Editing a nanobody against 4a-hydroxytetrahydrobiopterin dehydratase

The target is 4a-hydroxytetrahydrobiopterin dehydratase from Thermoactinomycetaceae.

Target sequence: MKLSRREIENTLARFPGWRWENEALVKTFSFPAYMDGVHFAVRVAEEAERHDHHPDMLISYRNVTVTCTTHDTGGVTQRDVALIERIEQLMQS

Starting nanobody, numbered sequentially rather than by an antibody scheme: DVQLQASGGGSVQAGGSLRLSCVASQNIYRFLIVGWYRQVPGSQRERVALIKFSTPEYAGSVEGRFTISRDNAKNSIYLQMNNLKPEDSAVYYCRARLFDDYWGQGTQVTVSS

The predicted pose of the binder on its target:
């Protein structure tokens, strides 16, 4: 079920650096080296495959831009939020 | 699931050096974060050194004296400890993280004055 504006605002408050653009949640992650971003993207892809819910990912040198949306709803759902939580867990120290 | 085996601890006089090793049962390259922590009895386990992706980070108390490294081909994490001080005495634990934390069993470091 597509999230309301209020629900998206609450989500963004929980996850610094994510933004709501074009009916998707988007964040750009920066890394010290190109291959760090590639390794990060592979771990995200593995997680997406386990949950059968896949983001778009763009690798631009040392940046990885992750775009999460639920295409059949035309917007953001709890599946996107759950994936974002898993992605942020990869970044935790 | 993943098992870490720490070694290299021992007794040394202040000013001495030790090299800790941690061997993983699986390919260590899968873990985006690896590190070394230490614990003195009655205290919380504290971070000593961490590699997050390709960037090492150190506790202020050990910066300049300790060097963390990883060797993915050998499935190993290392901590080179130079200019050791009595306050460095602790049990040292290696750590590897993807979503869950995996910890070694610990190796004792004792630095005498």
């Amino acid at each position: 079920m597509k999230l309301s504006r209020r629900e998206i605002e609450n989500t963004l408050a929980r996850f610094p650096g994510w933004r709501w653009e074009n009916e998707a949640l988007v964040k750009t992650f920066s890394f010290p080296a190109y291959m760090d971003g590639v390794h990060f993207a592979v771990r995200v892809a593995e997680e997406a495959e386990r949950h059968d819910h896949h983001p778009d990912m763009l690798i631009s040198y040392r940046n990885v831009t992750v775009t999460c949306t639920t295409h059949d709803t035309g917007g953001v759902t709890q599946r996107d939020v759950a994936l974002i939580e898993r992605i942020e867990q990869l970044m935790q120290s | 699931d993943v098992q870490l085996q720490a070694s290299g601890g021992g007794s040394v006089q202040a000013g001495g050096s030790l090299r800790l090793s941690c061997v993983a049962s699986q390919n260590i390259y899968r873990f985006l974060i690896v590190g070394w922590y230490r614990q003195v009895p009655g205290s919380q386990r504290e971070r000593v050194a961490l590699i997050k992706f390709s960037t090492p980070e150190y506790a202020g108390s050990v910066e300049g004296r300790f060097t963390i490294s990883r060797d993915n081909a050998k499935n190993s994490i290392y901590l080179q400890m130079n200019n050791l001080k009595p306050e460095d005495s602790a049990v040292y634990y290696c750590r590897a993280r993807l979503f869950d934390d995996y910890w070694g069993q610990g190796t004792q470091v004792t630095v005498s004055s």

All structures and binding effects here are computed predictions, not measurements.

Does binding survive Arg30Trp, Ile33Gln, Phe53Tyr and Ser54Asn intact? No, it is predicted to weaken greatly. In the starting binder's CDR1, Arg30 forms a salt bridge with target Glu46 and Ile33 rests against target Ser93. In CDR2, Phe53 lies on target Phe31, Asp36 and Met91, while Ser54 hydrogen-bonds to that aspartate. The variant cannot be placed reliably, and no single edit can be blamed. The starting design remains the incumbent, the best so far.

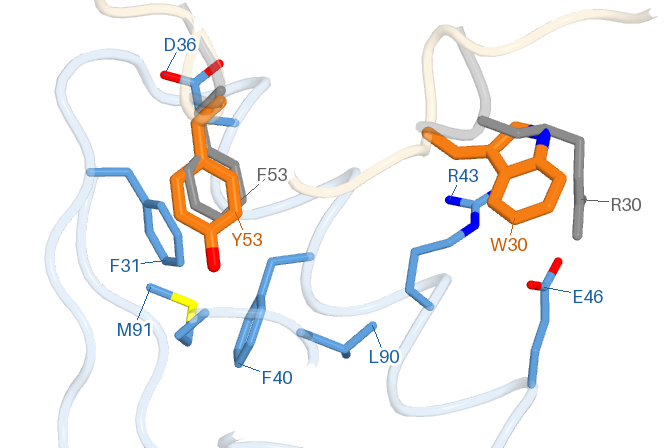
Arg30Trp and Phe53Tyr overlaid on the earlier pose near target Phe31, Asp36, Arg43 and Glu46, with old side chains gray, new ones orange and target residues blue. These views use one predicted model apiece and draw its polar contacts as dashes; the discussion ignores those that don't recur across predictions.

Does Phe53His help or harm binding? It harms predicted binding severely and is discarded. Histidine is smaller and more polar than phenylalanine, so it probably makes a poor partner for the nonpolar side chains of target Phe31 and Met91. No dependable bound arrangement emerges.

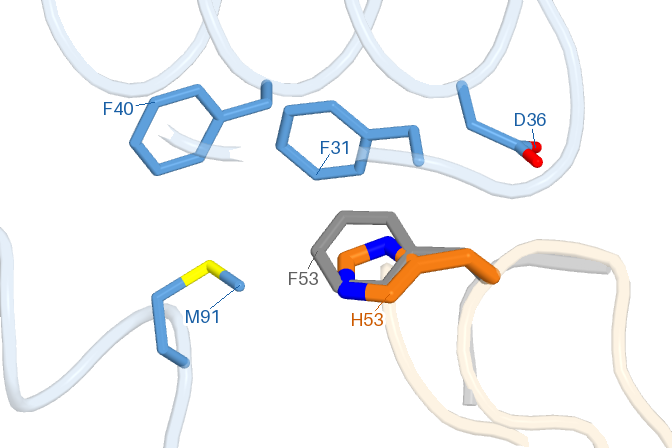
Phe53His beside target Phe31, Asp36, Phe40 and Met91.

Briefly, what do Arg30Lys, Leu32Gly, Leu50Ile and Arg97Val do to binding? They impair it sharply in the prediction, so the incumbent stays. Glycine removes the CDR1 side chain lying against target Arg43 and Leu90, and valine cannot reproduce the side-chain hydrogen bond from CDR3 to target Gln92. The other edits are milder: position 30 keeps its charge, and Leu50 in CDR2 only grazes target Ser93. Any of them could contribute, as the variant's placement is uncertain.

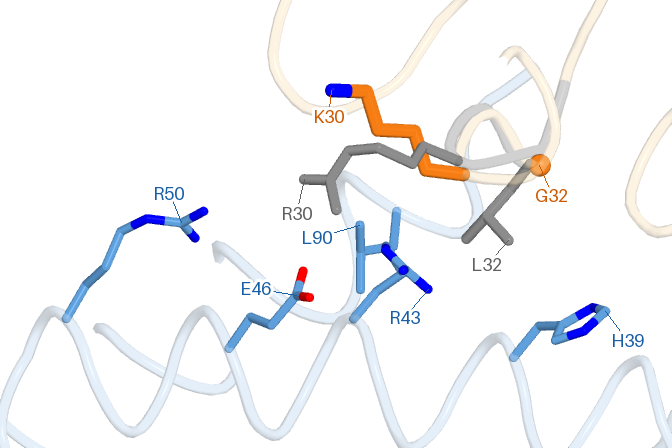
Arg30Lys and Leu32Gly overlaid on the earlier pose near target Arg43, Glu46 and Leu90.

What would you expect from Tyr29Gly? Expect stronger binding, and the edit joins the incumbent. This CDR1 tyrosine has no stable contact with the target, and the glycine merely brushes target Arg43. The contacts do not explain the gain, though glycine's flexibility may help the loop settle.

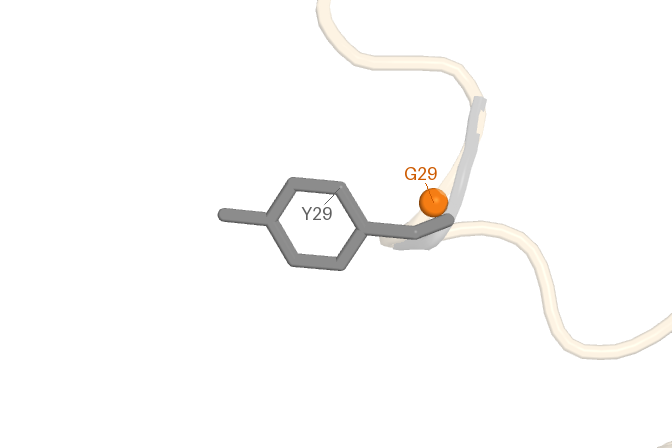
Tyr29Gly, with no target residue near enough to draw.

Would Ile33Leu with Arg95Asp hurt how the binder sticks? Yes, the pair is predicted to hurt badly and is dropped. Binder Ile33 sits against target Ser93, and Arg95 in CDR3 hydrogen-bonds to that serine's backbone. Aspartate reverses the charge and cannot donate such a bond, while leucine changes the branching. Either could explain why no convincing complex forms in the model.

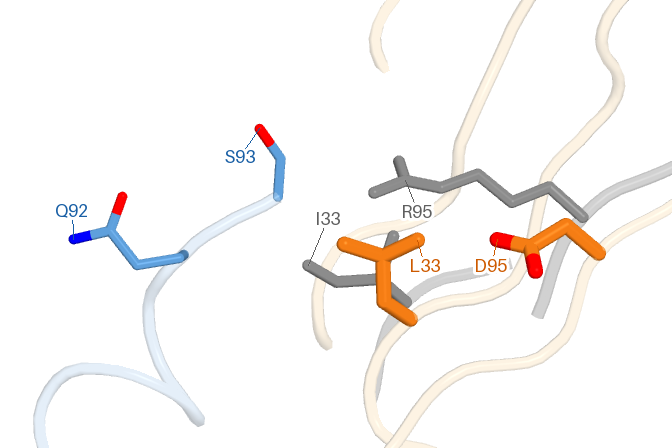
Ile33Leu and Arg95Asp beside target Gln92 and Ser93.

Is the variant with Arg30Ile, Leu32Glu, Arg97Leu and Leu98Ile going to bind worse? Yes, far worse by prediction, and the incumbent holds. Binder Leu32 and Leu98, the latter in CDR3, both lean on target Arg43 and Leu90. Glutamate brings a charge to that partly nonpolar patch, and leucine at 97 gives up arginine's hydrogen bonds to target Gln92. Both are plausible costs, but the new contacts are unresolved.

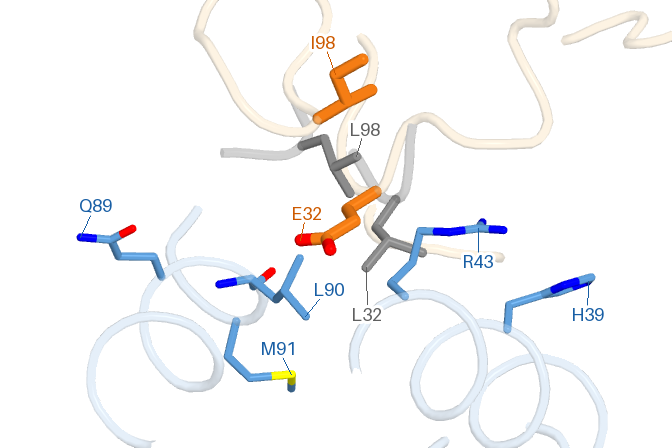
Leu32Glu and Leu98Ile overlaid on the earlier pose near target His39, Arg43 and Leu90.

Does binding survive Arg30Val, Ile33Met, Arg97Lys and Leu98Ala intact? Yes, and it is predicted to improve, so all four carry forward. Binder Val30 loses the salt bridge to target Glu46, but removes a positive charge near target Arg43 and Arg50, and its backbone hydrogen-bonds to Arg43. Binder Met33 extends along target Met91, Gln92 and Ser93. Binder Lys97 bonds to the backbone of target Gln89, Leu90 and Gln92, where a helix ends and exposed carbonyl oxygens suit a positive amine.

The binder's small Ala98 keeps only faint contact, its Phe99 gains contact with target Arg43, and its Lys52 loses a bond to the backbone of target Met91. The credit in this round belongs to the combination.

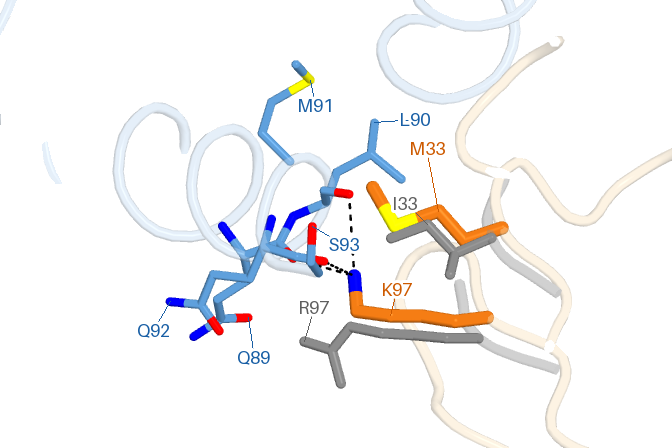
Arg97Lys and Ile33Met beside target Gln89, Leu90, Met91, Gln92 and Ser93.

Do Ser54Arg and Ala98Phe help or harm? They do great harm to modelled binding, and neither is kept. Arginine might seem a natural partner for target Asp36, but it may be too long for the spot where serine makes its hydrogen bond. Phenylalanine may crowd target Arg43 and Leu90, which alanine only skims. Without a trustworthy structure, both remain guesses.

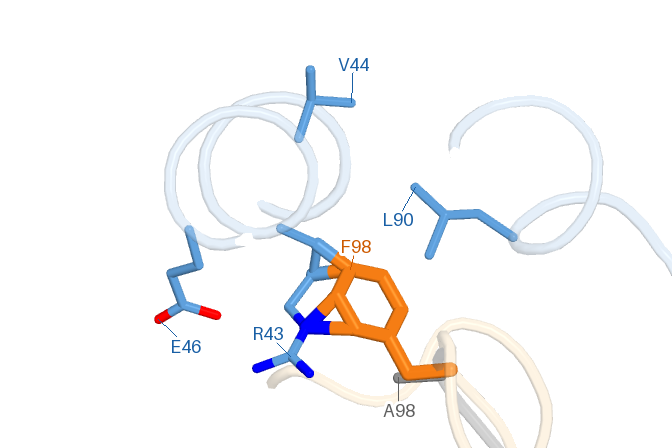
Ala98Phe beside target Arg43, Val44, Glu46 and Leu90.

Briefly, how do Leu50Thr, Phe53Trp, Lys97Arg and Phe99Met affect binding? They are predicted to impair it heavily, leaving the incumbent in place. Tryptophan enlarges the ring facing target Phe31 and Met91, while methionine replaces the CDR3 ring that covers target Arg43, Glu47, Arg86 and Leu90. The binder also exchanges its lysine at the helix end and its leucine near target Ser93. The variant has no clear docking position, and the effects cannot be separated.

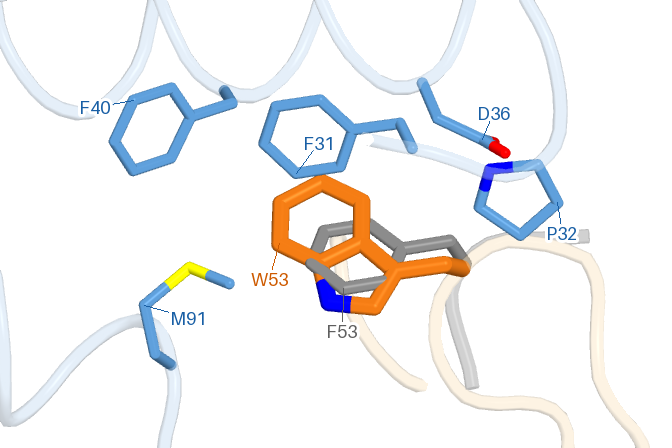
Phe53Trp beside target Phe31, Pro32, Asp36, Phe40 and Met91.

What would you expect from Arg95Tyr? Expect much weaker binding, so the edit is rejected. By now binder Arg95 makes only glancing contact with target Ser93, too little to explain why the variant finds no reliable fit. Since the earlier variant with aspartate here also fares badly, the arginine may support the binder's loop shape or supply a useful charge.

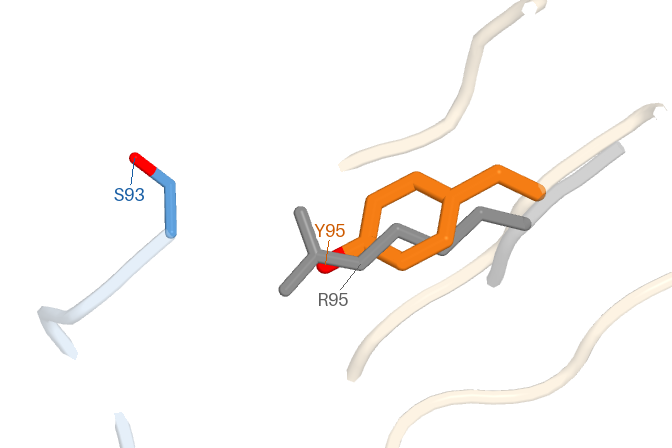
Arg95Tyr beside target Ser93.

Would Asp101Glu hurt how the binder sticks? No, it is predicted to help, and it enters the incumbent. This CDR3 edit keeps the negative charge and lengthens the side chain by one carbon. Neither residue contacts the target consistently, so the interface offers no direct explanation.

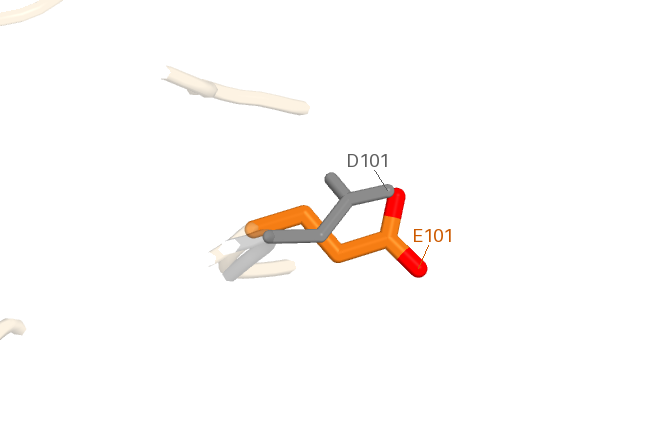
Asp101Glu, with no target residue close enough to show.

Is the variant with Leu32Glu and Ser54Glu going to bind worse? Yes, its computed binding is far worse, and it is set aside. In the incumbent, Leu32 nestles against target His39, Arg43 and Leu90, and Ser54 bonds to target Asp36. The variant sits differently, with Glu32 against target Met91 and Glu54 lacking a lasting partner. Lost nonpolar contact and repulsion from target Asp36 are both plausible causes.

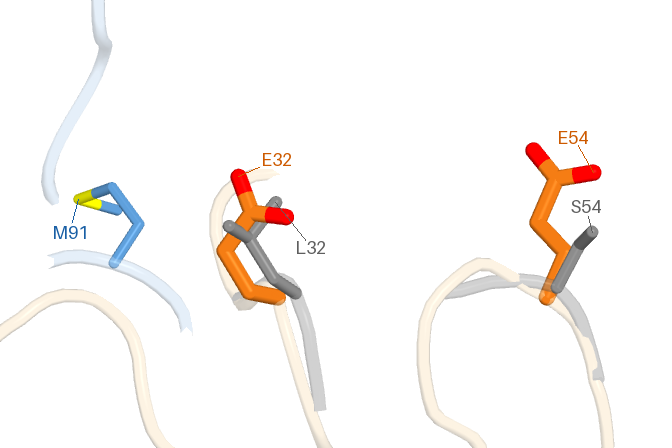
Leu32Glu and Ser54Glu with target Met91, the old binder overlaid on the new pose.

Does binding survive Lys97Asp and Ala98Leu intact? No, it weakens drastically in the prediction, and the incumbent stands. The variant's position is unclear, but aspartate cannot donate lysine's hydrogen bonds to the backbone of target Gln89, Leu90 and Gln92. Leucine restores bulk near target Arg43 and Leu90 that earlier incumbents tolerate. That makes the charge reversal the likelier cause, although this round does not isolate it.

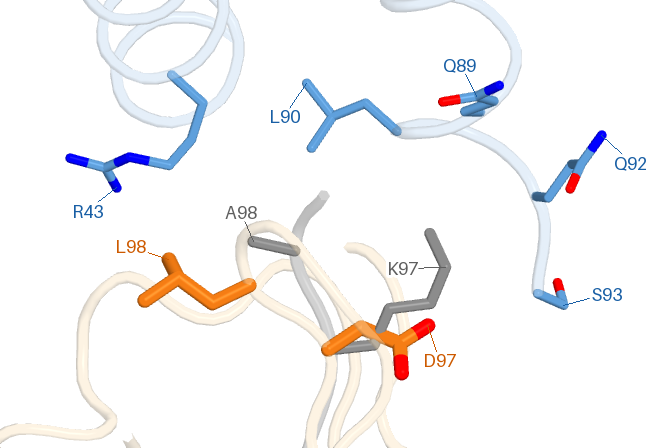
Lys97Asp and Ala98Leu overlaid on the earlier pose near target Arg43, Gln89, Leu90 and Gln92.

Do Val30Arg and Pro56Thr help or harm? They help predicted binding, and both carry forward. The restored binder Arg30 only grazes target Arg43, without valine's backbone hydrogen bond, and position 56 in CDR2 has no regular target partner before or after. The gains appear elsewhere: binder Phe53 reaches target Phe40, binder Ser54 adds a backbone hydrogen bond to target Asp36, and binder Thr55 meets target Pro32. Removing a rigid proline may let CDR2 settle closer, but neither edit is tried alone.

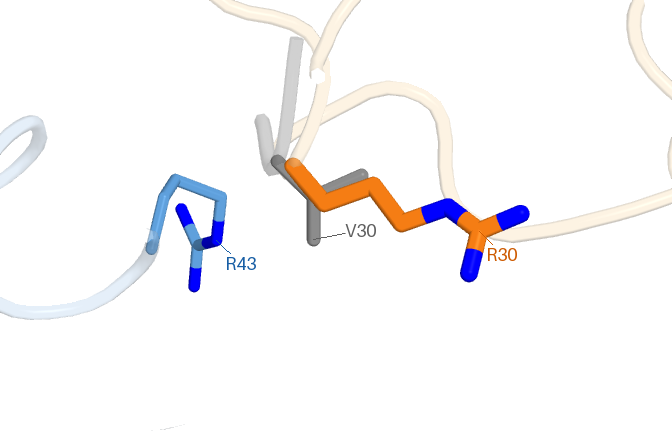
Val30Arg beside target Arg43.

Briefly, what do Ser54Pro and Thr55Ser do to binding? They greatly impair it in the model and are not adopted. Proline has neither a hydroxyl nor a backbone amide hydrogen, so it cannot bond to target Asp36 as serine does. Serine at 55 lacks a methyl group that may help threonine rest on target Pro32. Either loss could leave the binder without a well-defined seat.

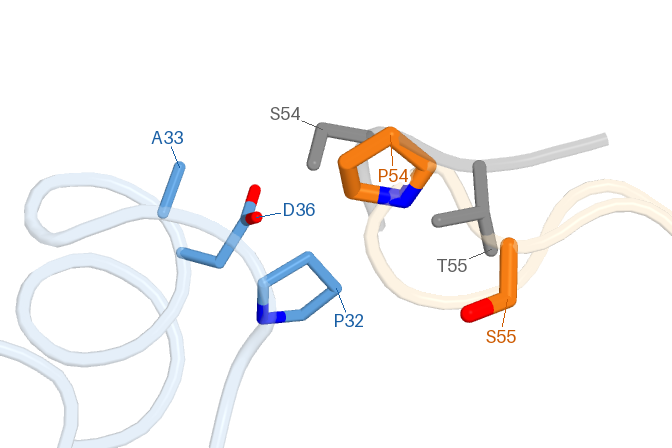
Ser54Pro and Thr55Ser beside target Pro32, Ala33 and Asp36.

What would you expect from Phe53Pro? Expect far weaker binding, so phenylalanine stays. Proline removes the aromatic ring that spans target Phe31, Asp36, Phe40 and Met91, and it constrains the backbone. No credible complex results. Together with the histidine variant, this suggests that the patch needs a broad, nonpolar ring.

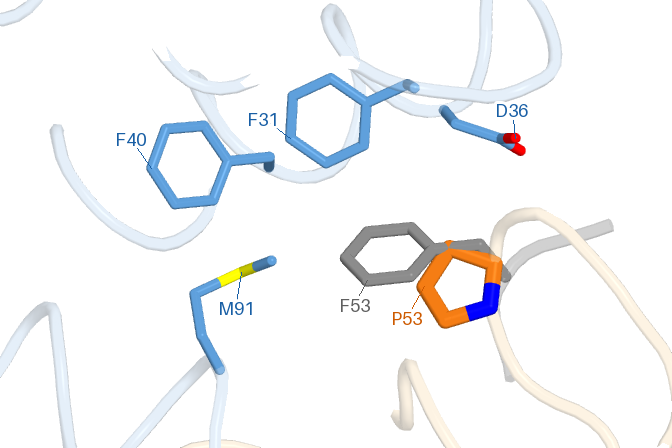
Phe53Pro overlaid on the earlier pose near target Phe31, Asp36, Phe40 and Met91.

The best design overall is the incumbent from the Val30Arg and Pro56Thr round. It carries Tyr29Gly, Ile33Met, Pro56Thr, Arg97Lys, Leu98Ala and Asp101Glu, with position 30 back at its original arginine. It is predicted to bind far better than the start, and its interface is modelled with confidence.

Final sequence: DVQLQASGGGSVQAGGSLRLSCVASQNIGRFLMVGWYRQVPGSQRERVALIKFSTTEYAGSVEGRFTISRDNAKNSIYLQMNNLKPEDSAVYYCRAKAFDEYWGQGTQVTVSS

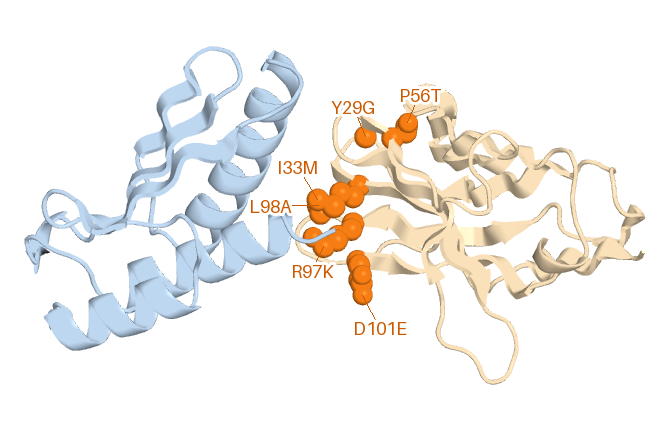
The whole final complex, with the target pale blue, the binder pale orange and side chains that differ from the start as orange spheres.

What does this target want from a binder? In CDR2, the predictions favor phenylalanine at 53 against target Phe31, Phe40 and Met91, a small hydrogen-bond donor at 54 for target Asp36, and threonine at 55 beside target Pro32. Around target Arg43 and Leu90, they favor nonpolar side chains, with binder Leu32 and Phe99 supplying the contact and alanine sufficing at 98. Near the target's chain end, they favor lysine at 97 bonding to the backbone and a flexible methionine at 33, with binder Lys52 bonding to target Ser93. Most of these preferences rest on combined edits or modelled contacts. Glycine at 29 and glutamate at 101 each improve predicted binding alone, despite little or no target contact.

The predictions most directly disfavor histidine or proline at binder position 53 and tyrosine at 95. Less certainly, because other edits accompany them, they argue against acidic residues at 32, 54, 95 and 97, glycine at 32, larger rings at 53, and bulk or proline at 54.